Side-chain replacements in a nanobody against a phage tail terminator

A phenylalanine flanked by valine and isoleucine side chains marked the target site, a hydrophobic patch of strands with acidic residues at its edges. The target was the tail terminator of an unclassified Caudoviricetes phage. All structures and binding outcomes here were computed predictions, and none was measured experimentally.

Target sequence: MPRITTDPGILAAARNAIEILLRFKGVEVAVVRRGEPIAKPGGGHDRAPSVFLAPQTFAMSQLGDDEAIDGDNGDTPILKRVYALTARHDADLQADDTWEDDEAVYRVDTVNSSNGFKVSATVVGFVKVGE

Starting nanobody sequence: DVQLQESGGGLVQAGGSLRLSCAASGSLFGIIIMGWWRQAPGKEREFVARIFFLGTTELADSVKGRFTISIDSAENTLALQMNRLKPEDTAVYYCFAFYFGKYWGQGTQVTVSS

Residues were numbered sequentially along each chain, without an antibody numbering scheme. In the starting model, binder I32, F98 and F100 surrounded that phenylalanine, target F126. Each variant was built on and compared with the baseline, the best design up to that point.

The first variant combined R50L in CDR2 with F98I in CDR3. Binder R50 had formed salt bridges with target D72 and D75 and a hydrogen bond to T76, while F98 had rested against target G71, I78 and F126. The result was a predicted loss, with no reliable pose. Removing the charge pairing, the aromatic ring or both may have been responsible.

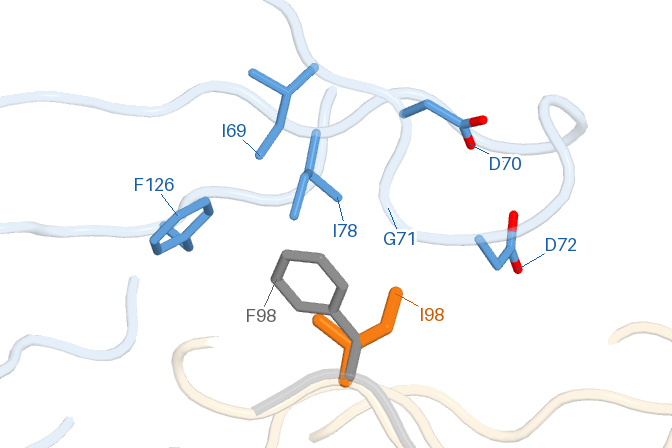
F98I laid onto the baseline pose near target G71, I78 and F126, with the old side chain gray, the new one orange and target residues blue. In every panel, a dashed line is a polar contact in that particular model; the description keeps to bonds found in a majority of the models.

Next, F29M in CDR1 was paired with F96H in CDR3. Binder F29 had lain against target V32, T98, W99 and E100, and F96 against target D72. A predicted loss followed, and the binder could not be placed with confidence. Flexible methionine and polar histidine may each have been a poor substitute for a flat hydrophobic ring.

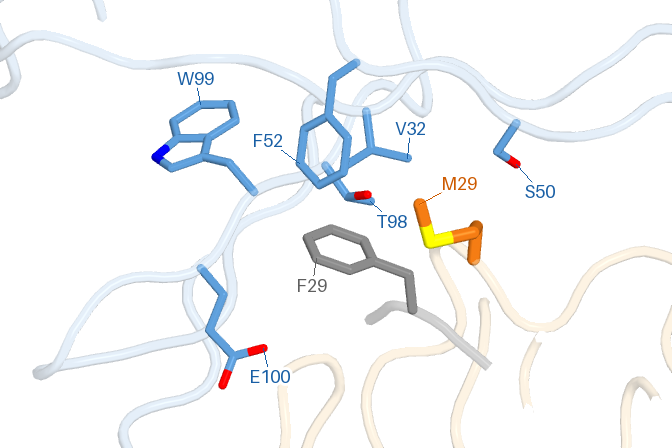
F29M beside target V32, T98, W99 and E100.

F29K and R50S changed both the ring beside target V32 and W99 and the arginine paired with target D72 and D75. This variant showed a large predicted loss. Its placement was uncertain, but it plausibly suffered from putting a charge on a partly hydrophobic surface while withdrawing one from an acidic loop.

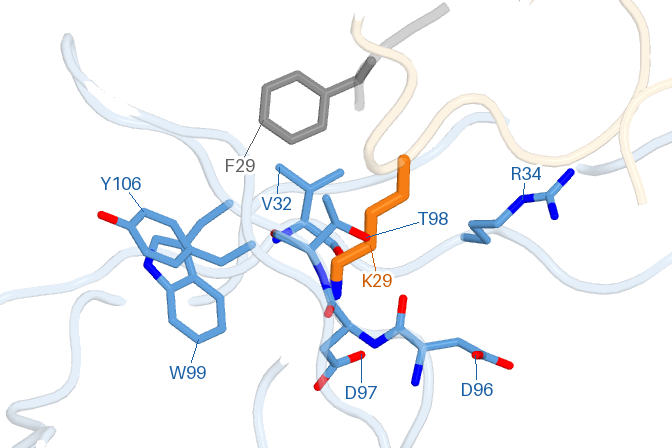
F29K laid onto the baseline pose near target V32, R34, T98 and W99.

F29Y was then combined with T56K in CDR2. Binder F29 had covered target V32 and T98 through E100, whereas T56 had only grazed target K128. The pair produced a large predicted gain and became the baseline. Y29 kept the ring's contacts and added a hydrogen bond to the backbone of target E100. K56 lay against target G130, with a hydrogen bond between their backbones. Elsewhere, binder I33 reached target T76 and I78 and binder F52 reached target V129, while binder F53 left target A104. Tyrosine probably suited its site by adding a donor without giving up the ring, although neither replacement was tested alone.

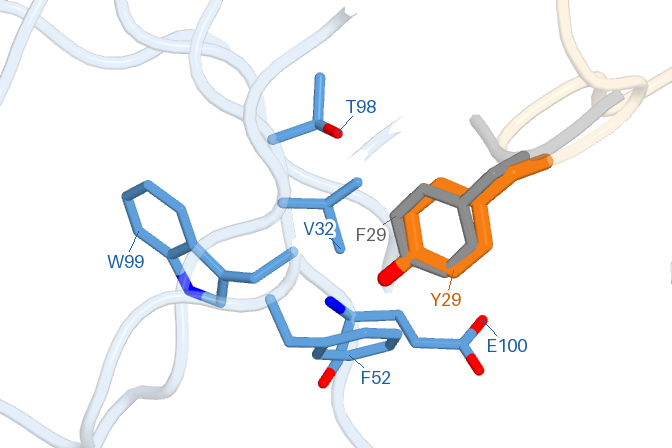
F29Y among target V32, F52, T98, W99 and E100.

With Y29 and K56 carried forward, F52I and L54G were made in CDR2. Binder F52 had touched target T76, V129 and G130, and L54 had run along target K128 through E131, sharing a backbone hydrogen bond with V129. Predicted binding was essentially unchanged, and the baseline was kept. I52 retained only T76, and G54 had no stable contact. Binder Y29 lost its packing against target E100, I33 left target I78, and K56 lost its backbone bond. New contacts may have compensated: binder D1 formed a salt bridge with target R47, Q3 met target H45, and the S25 backbone hydrogen-bonded to target R34.

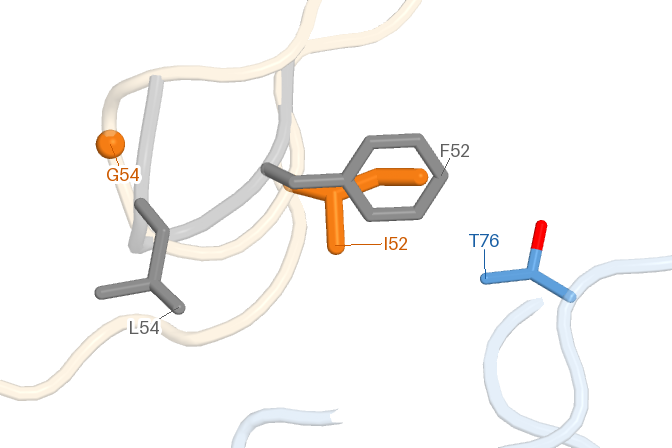
L54G and F52I near target T76, with the old binder laid onto the new pose.

Another variant carried F53L and K102I. Binder F53 in CDR2 had contacted target V105 and K128, and K102 in CDR3 had formed a salt bridge with target D70. The predicted loss was large, and no dependable pose emerged. Isoleucine could not replace the charge pairing, and leucine may have covered less of the target than the ring had.

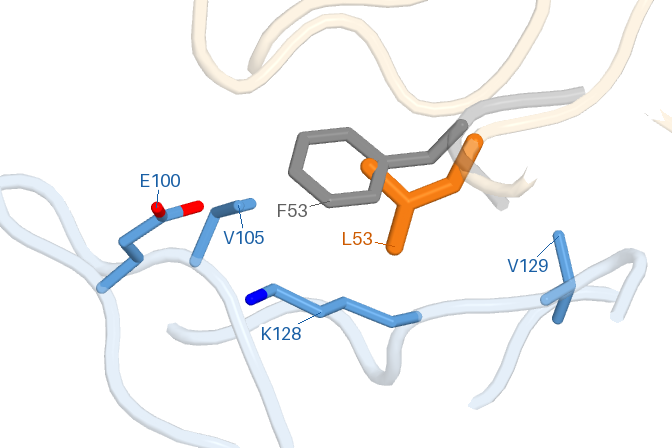
F53L laid onto the baseline pose near target V105 and K128.

I33A and F98L altered side chains that shared part of the site. Binder I33 in CDR1 had touched target G71, D72, T76 and I78, and F98 had touched target I69, G71, I78 and F126. Together they brought a large predicted loss and left the complex poorly defined. Shrinking both probably left the surface around G71 and I78 underfilled.

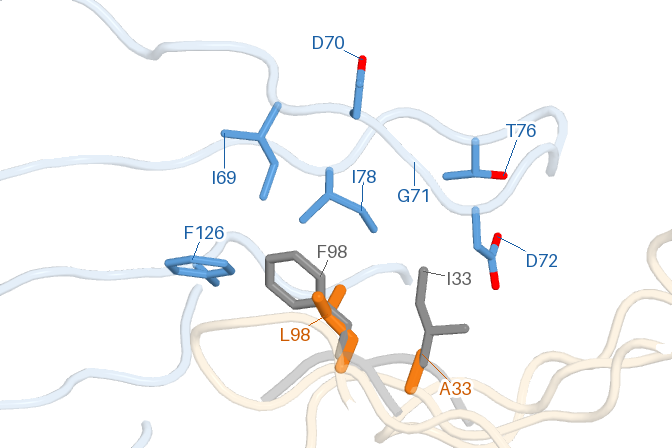
F98L and I33A near target I69, G71, T76, I78 and F126.

L54G was tried again, this time with K56Y. Binder L54 had followed the target's C-terminal residues K128 through E131, and K56 had bonded to the backbone of target G130. The outcome was a large predicted loss. Neither new residue held a stable contact, binder F52 left G130, and binder D1 lost its backbone hydrogen bond to target R34. Because L54G had been tolerated alongside F52I, the tyrosine or this particular combination was the likelier cause.

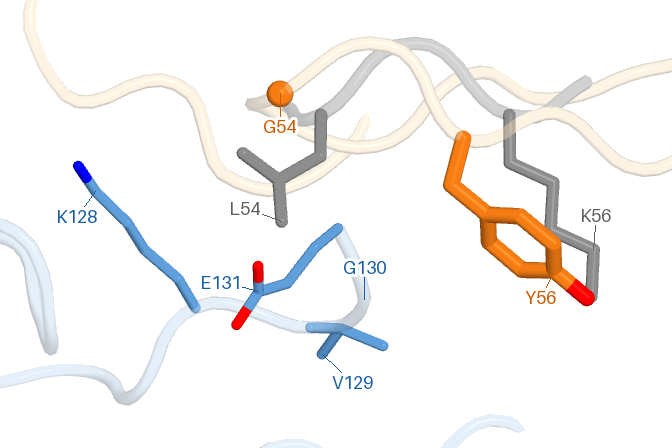
L54G and K56Y beside target K128, V129, G130 and E131.

G30F in CDR1 and F96W in CDR3 both added bulk. Binder G30 had made only marginal contact with target V105, while F96 had sat against target G71 and D72. A large predicted loss resulted, with no trustworthy placement. The larger rings may not have fitted, or CDR1 may have depended on the backbone freedom of glycine.

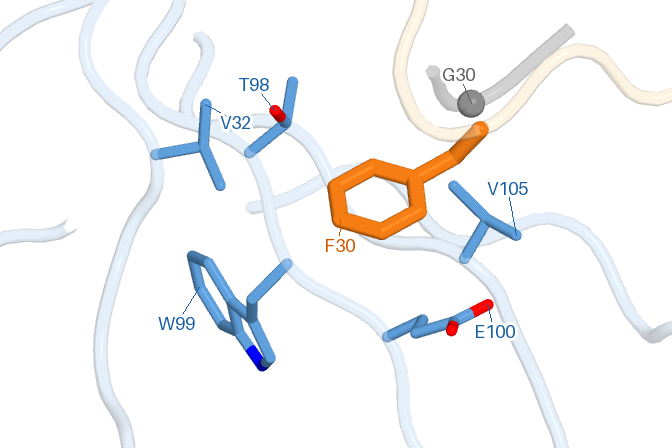
G30F near target V32, T98, W99, E100 and V105.

The next pair was K56N and Y99R. Binder K56 had lain against target G130, and Y99 in CDR3 had lightly brushed target T98 and R107. This gave a large predicted loss, and the new contacts could not be assigned. An arginine near R107 could have been repelled, and Y99 may have supported the shape of CDR3, but an effect of K56N could not be excluded.

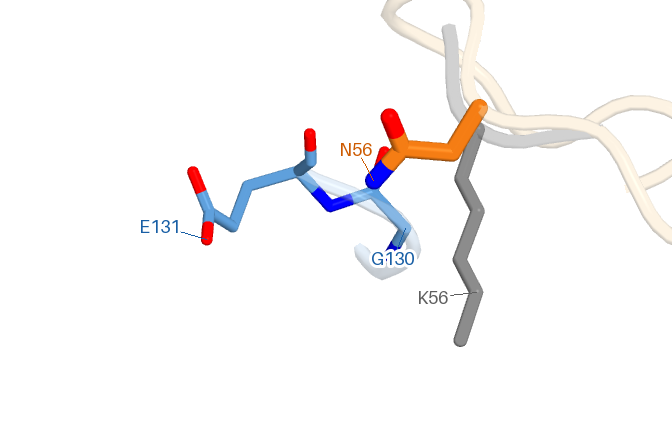
K56N laid onto the baseline pose beside target G130 and E131.

F53I and F100L exchanged aromatic rings for branched side chains. Binder F53 had met target V105 and K128, while F100 in CDR3 had spanned target T98, V105, Y106, R107 and F126. The variant registered a large predicted loss and had no credible pose. Leucine probably could not cover the strands as broadly as F100 had, and removal of the F53 ring may have contributed.

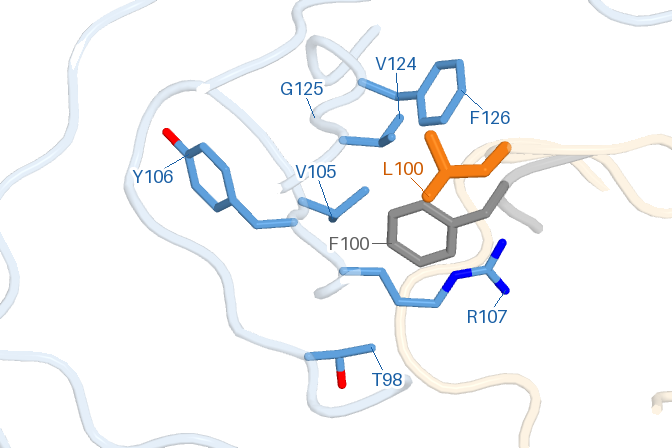
F100L laid onto the baseline pose near target T98, V105, R107 and F126.

G30E and F96N placed polar groups where binder G30 had skimmed target V105 and F96 had covered target G71 and D72. The predicted loss was again large, with the binder's position unresolved. Glutamate may have constrained CDR1 or been unwelcome near an acidic surface, and asparagine offered little of the ring's packing area.

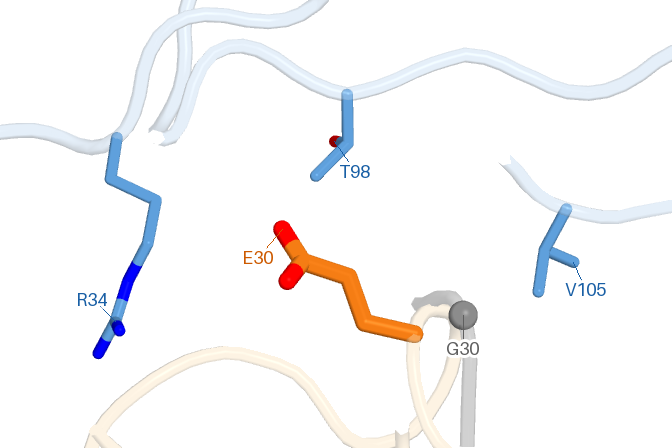
G30E laid onto the baseline pose near target R34, T98 and V105.

I33F was combined with Y99Q. Binder I33 had fitted against target G71, D72, T76 and I78, whereas Y99 had scarcely reached target T98 and R107. A large predicted loss ensued, without a reliable model of the contacts. Phenylalanine may have crowded a space suited to isoleucine, or the removal of Y99 may have disturbed CDR3.

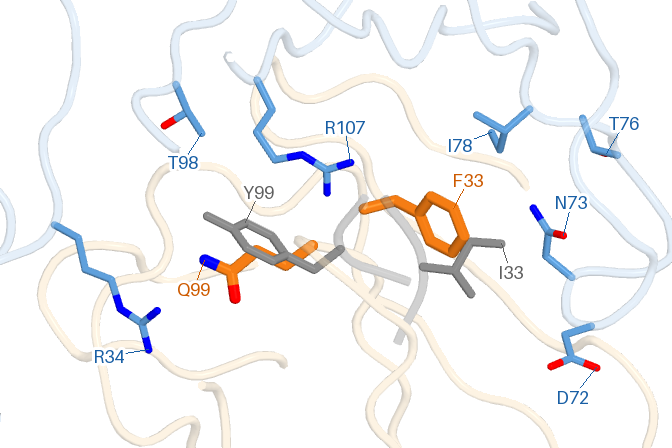
I33F and Y99Q with target D72, T76, I78, T98 and R107.

G26S in CDR1 accompanied F96I. Binder G26 had made glancing contact with target R47, and F96 had lain over target G71 and D72. This pair also incurred a large predicted loss and gave no clear pose. Histidine, tryptophan, asparagine and isoleucine at position 96 had all accompanied losses, suggesting that phenylalanine matched this loop well, although each had come with a second replacement.

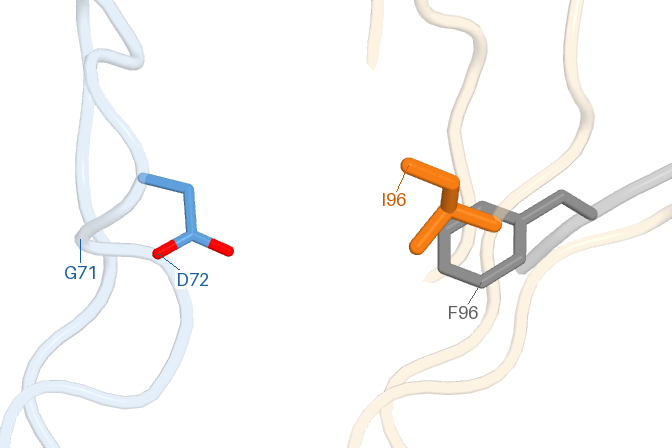
F96I beside target G71 and D72.

L54S was paired with F98L. Binder L54 had contacted target K128 through E131, and F98 had occupied the patch formed by target I69, G71, I78 and F126. The prediction was a large loss, with the placement uncertain. Since an earlier variant had tolerated removal of the L54 side chain, and every variant lacking F98 had fared poorly, the missing ring was the more likely cause.

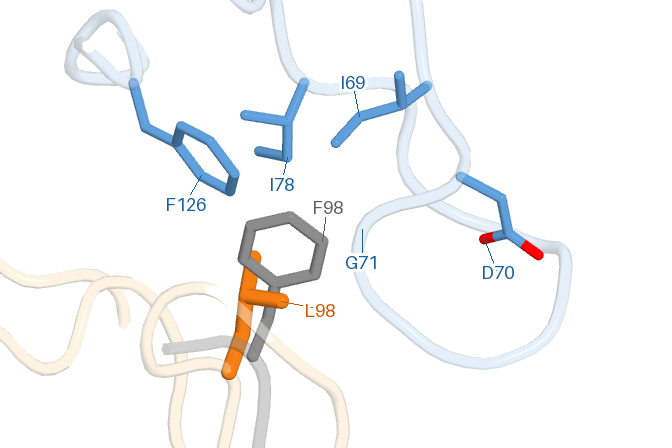
F98L among target I69, G71, I78 and F126.

F52L and L54R were made together in CDR2. Binder F52 had touched target T76, V129 and G130, and L54 had lain along target K128 through E131 with a backbone hydrogen bond to V129. The variant yielded a predicted gain and became the baseline. L52 only grazed T76 and V129, and R54 hardly reached G130. Binder I32 left target F126, R50 lost its packing against target D72, and K56 lost its backbone bond. Meanwhile, binder framework residue Q3 settled against target H45 and hydrogen-bonded to its side chain and backbone. The local contacts did not explain the gain. A shift toward H45, or longer-range attraction between arginine and the acidic C terminus of the target, may have contributed.

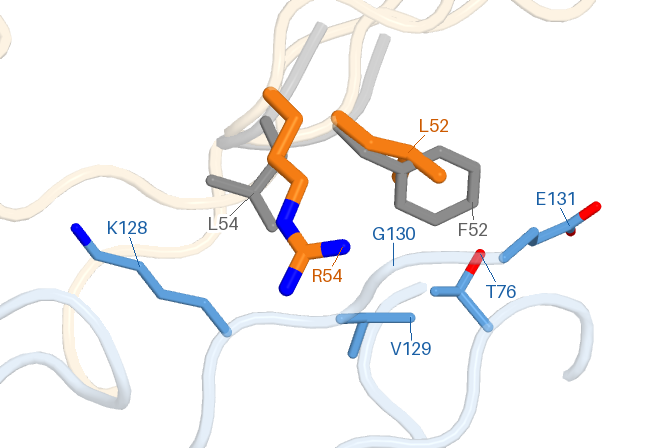
L54R and F52L near target T76, K128, V129, G130 and E131.

This variant was the best overall. It carried F29Y, F52L, L54R and T56K, had a confidently modelled interface, and represented a large predicted gain over the starting nanobody.

Final sequence: DVQLQESGGGLVQAGGSLRLSCAASGSLYGIIIMGWWRQAPGKEREFVARILFRGKTELADSVKGRFTISIDSAENTLALQMNRLKPEDTAVYYCFAFYFGKYWGQGTQVTVSS

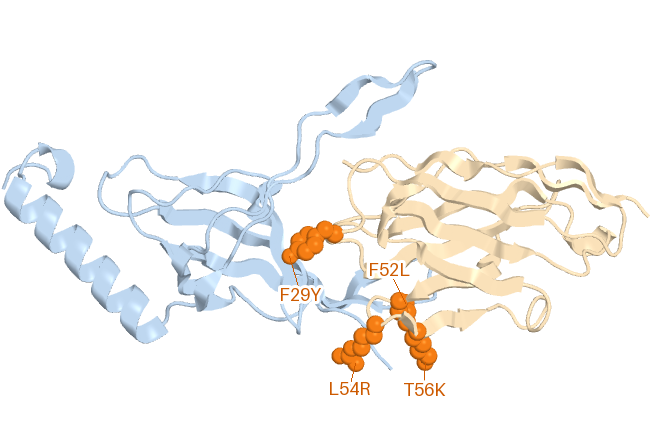
The final complex, with the target pale blue, the binder pale orange and side chains that differ from the start shown as orange spheres.

Taken together, the predictions favored an aromatic CDR3, with binder F98 on target I69, G71, I78 and F126, F100 across target T98, V105 through R107 and F126, and F96 against target D72. In CDR1 they favored tyrosine at position 29, with its ring on target V32, F52 and W99 and a hydrogen bond to the E100 backbone, and a medium-sized hydrophobic residue at position 33. The acidic edge appeared to suit positive charge, notably binder R50 opposite target D72. Binder positions 52 and 54 were more permissive, and the framework added polar contacts from D1 to target R34 and from Q3 to target H45.

The predictions disfavored variants that replaced the rings at binder positions 53, 96, 98, 99 or 100, made position 29 nonaromatic, resized I33, removed the charge of R50, K56 or K102, or added side chains at G26 or G30. Because all replacements were made in pairs, these preferences remained inferences, best supported for the repeatedly tested F96 and F98.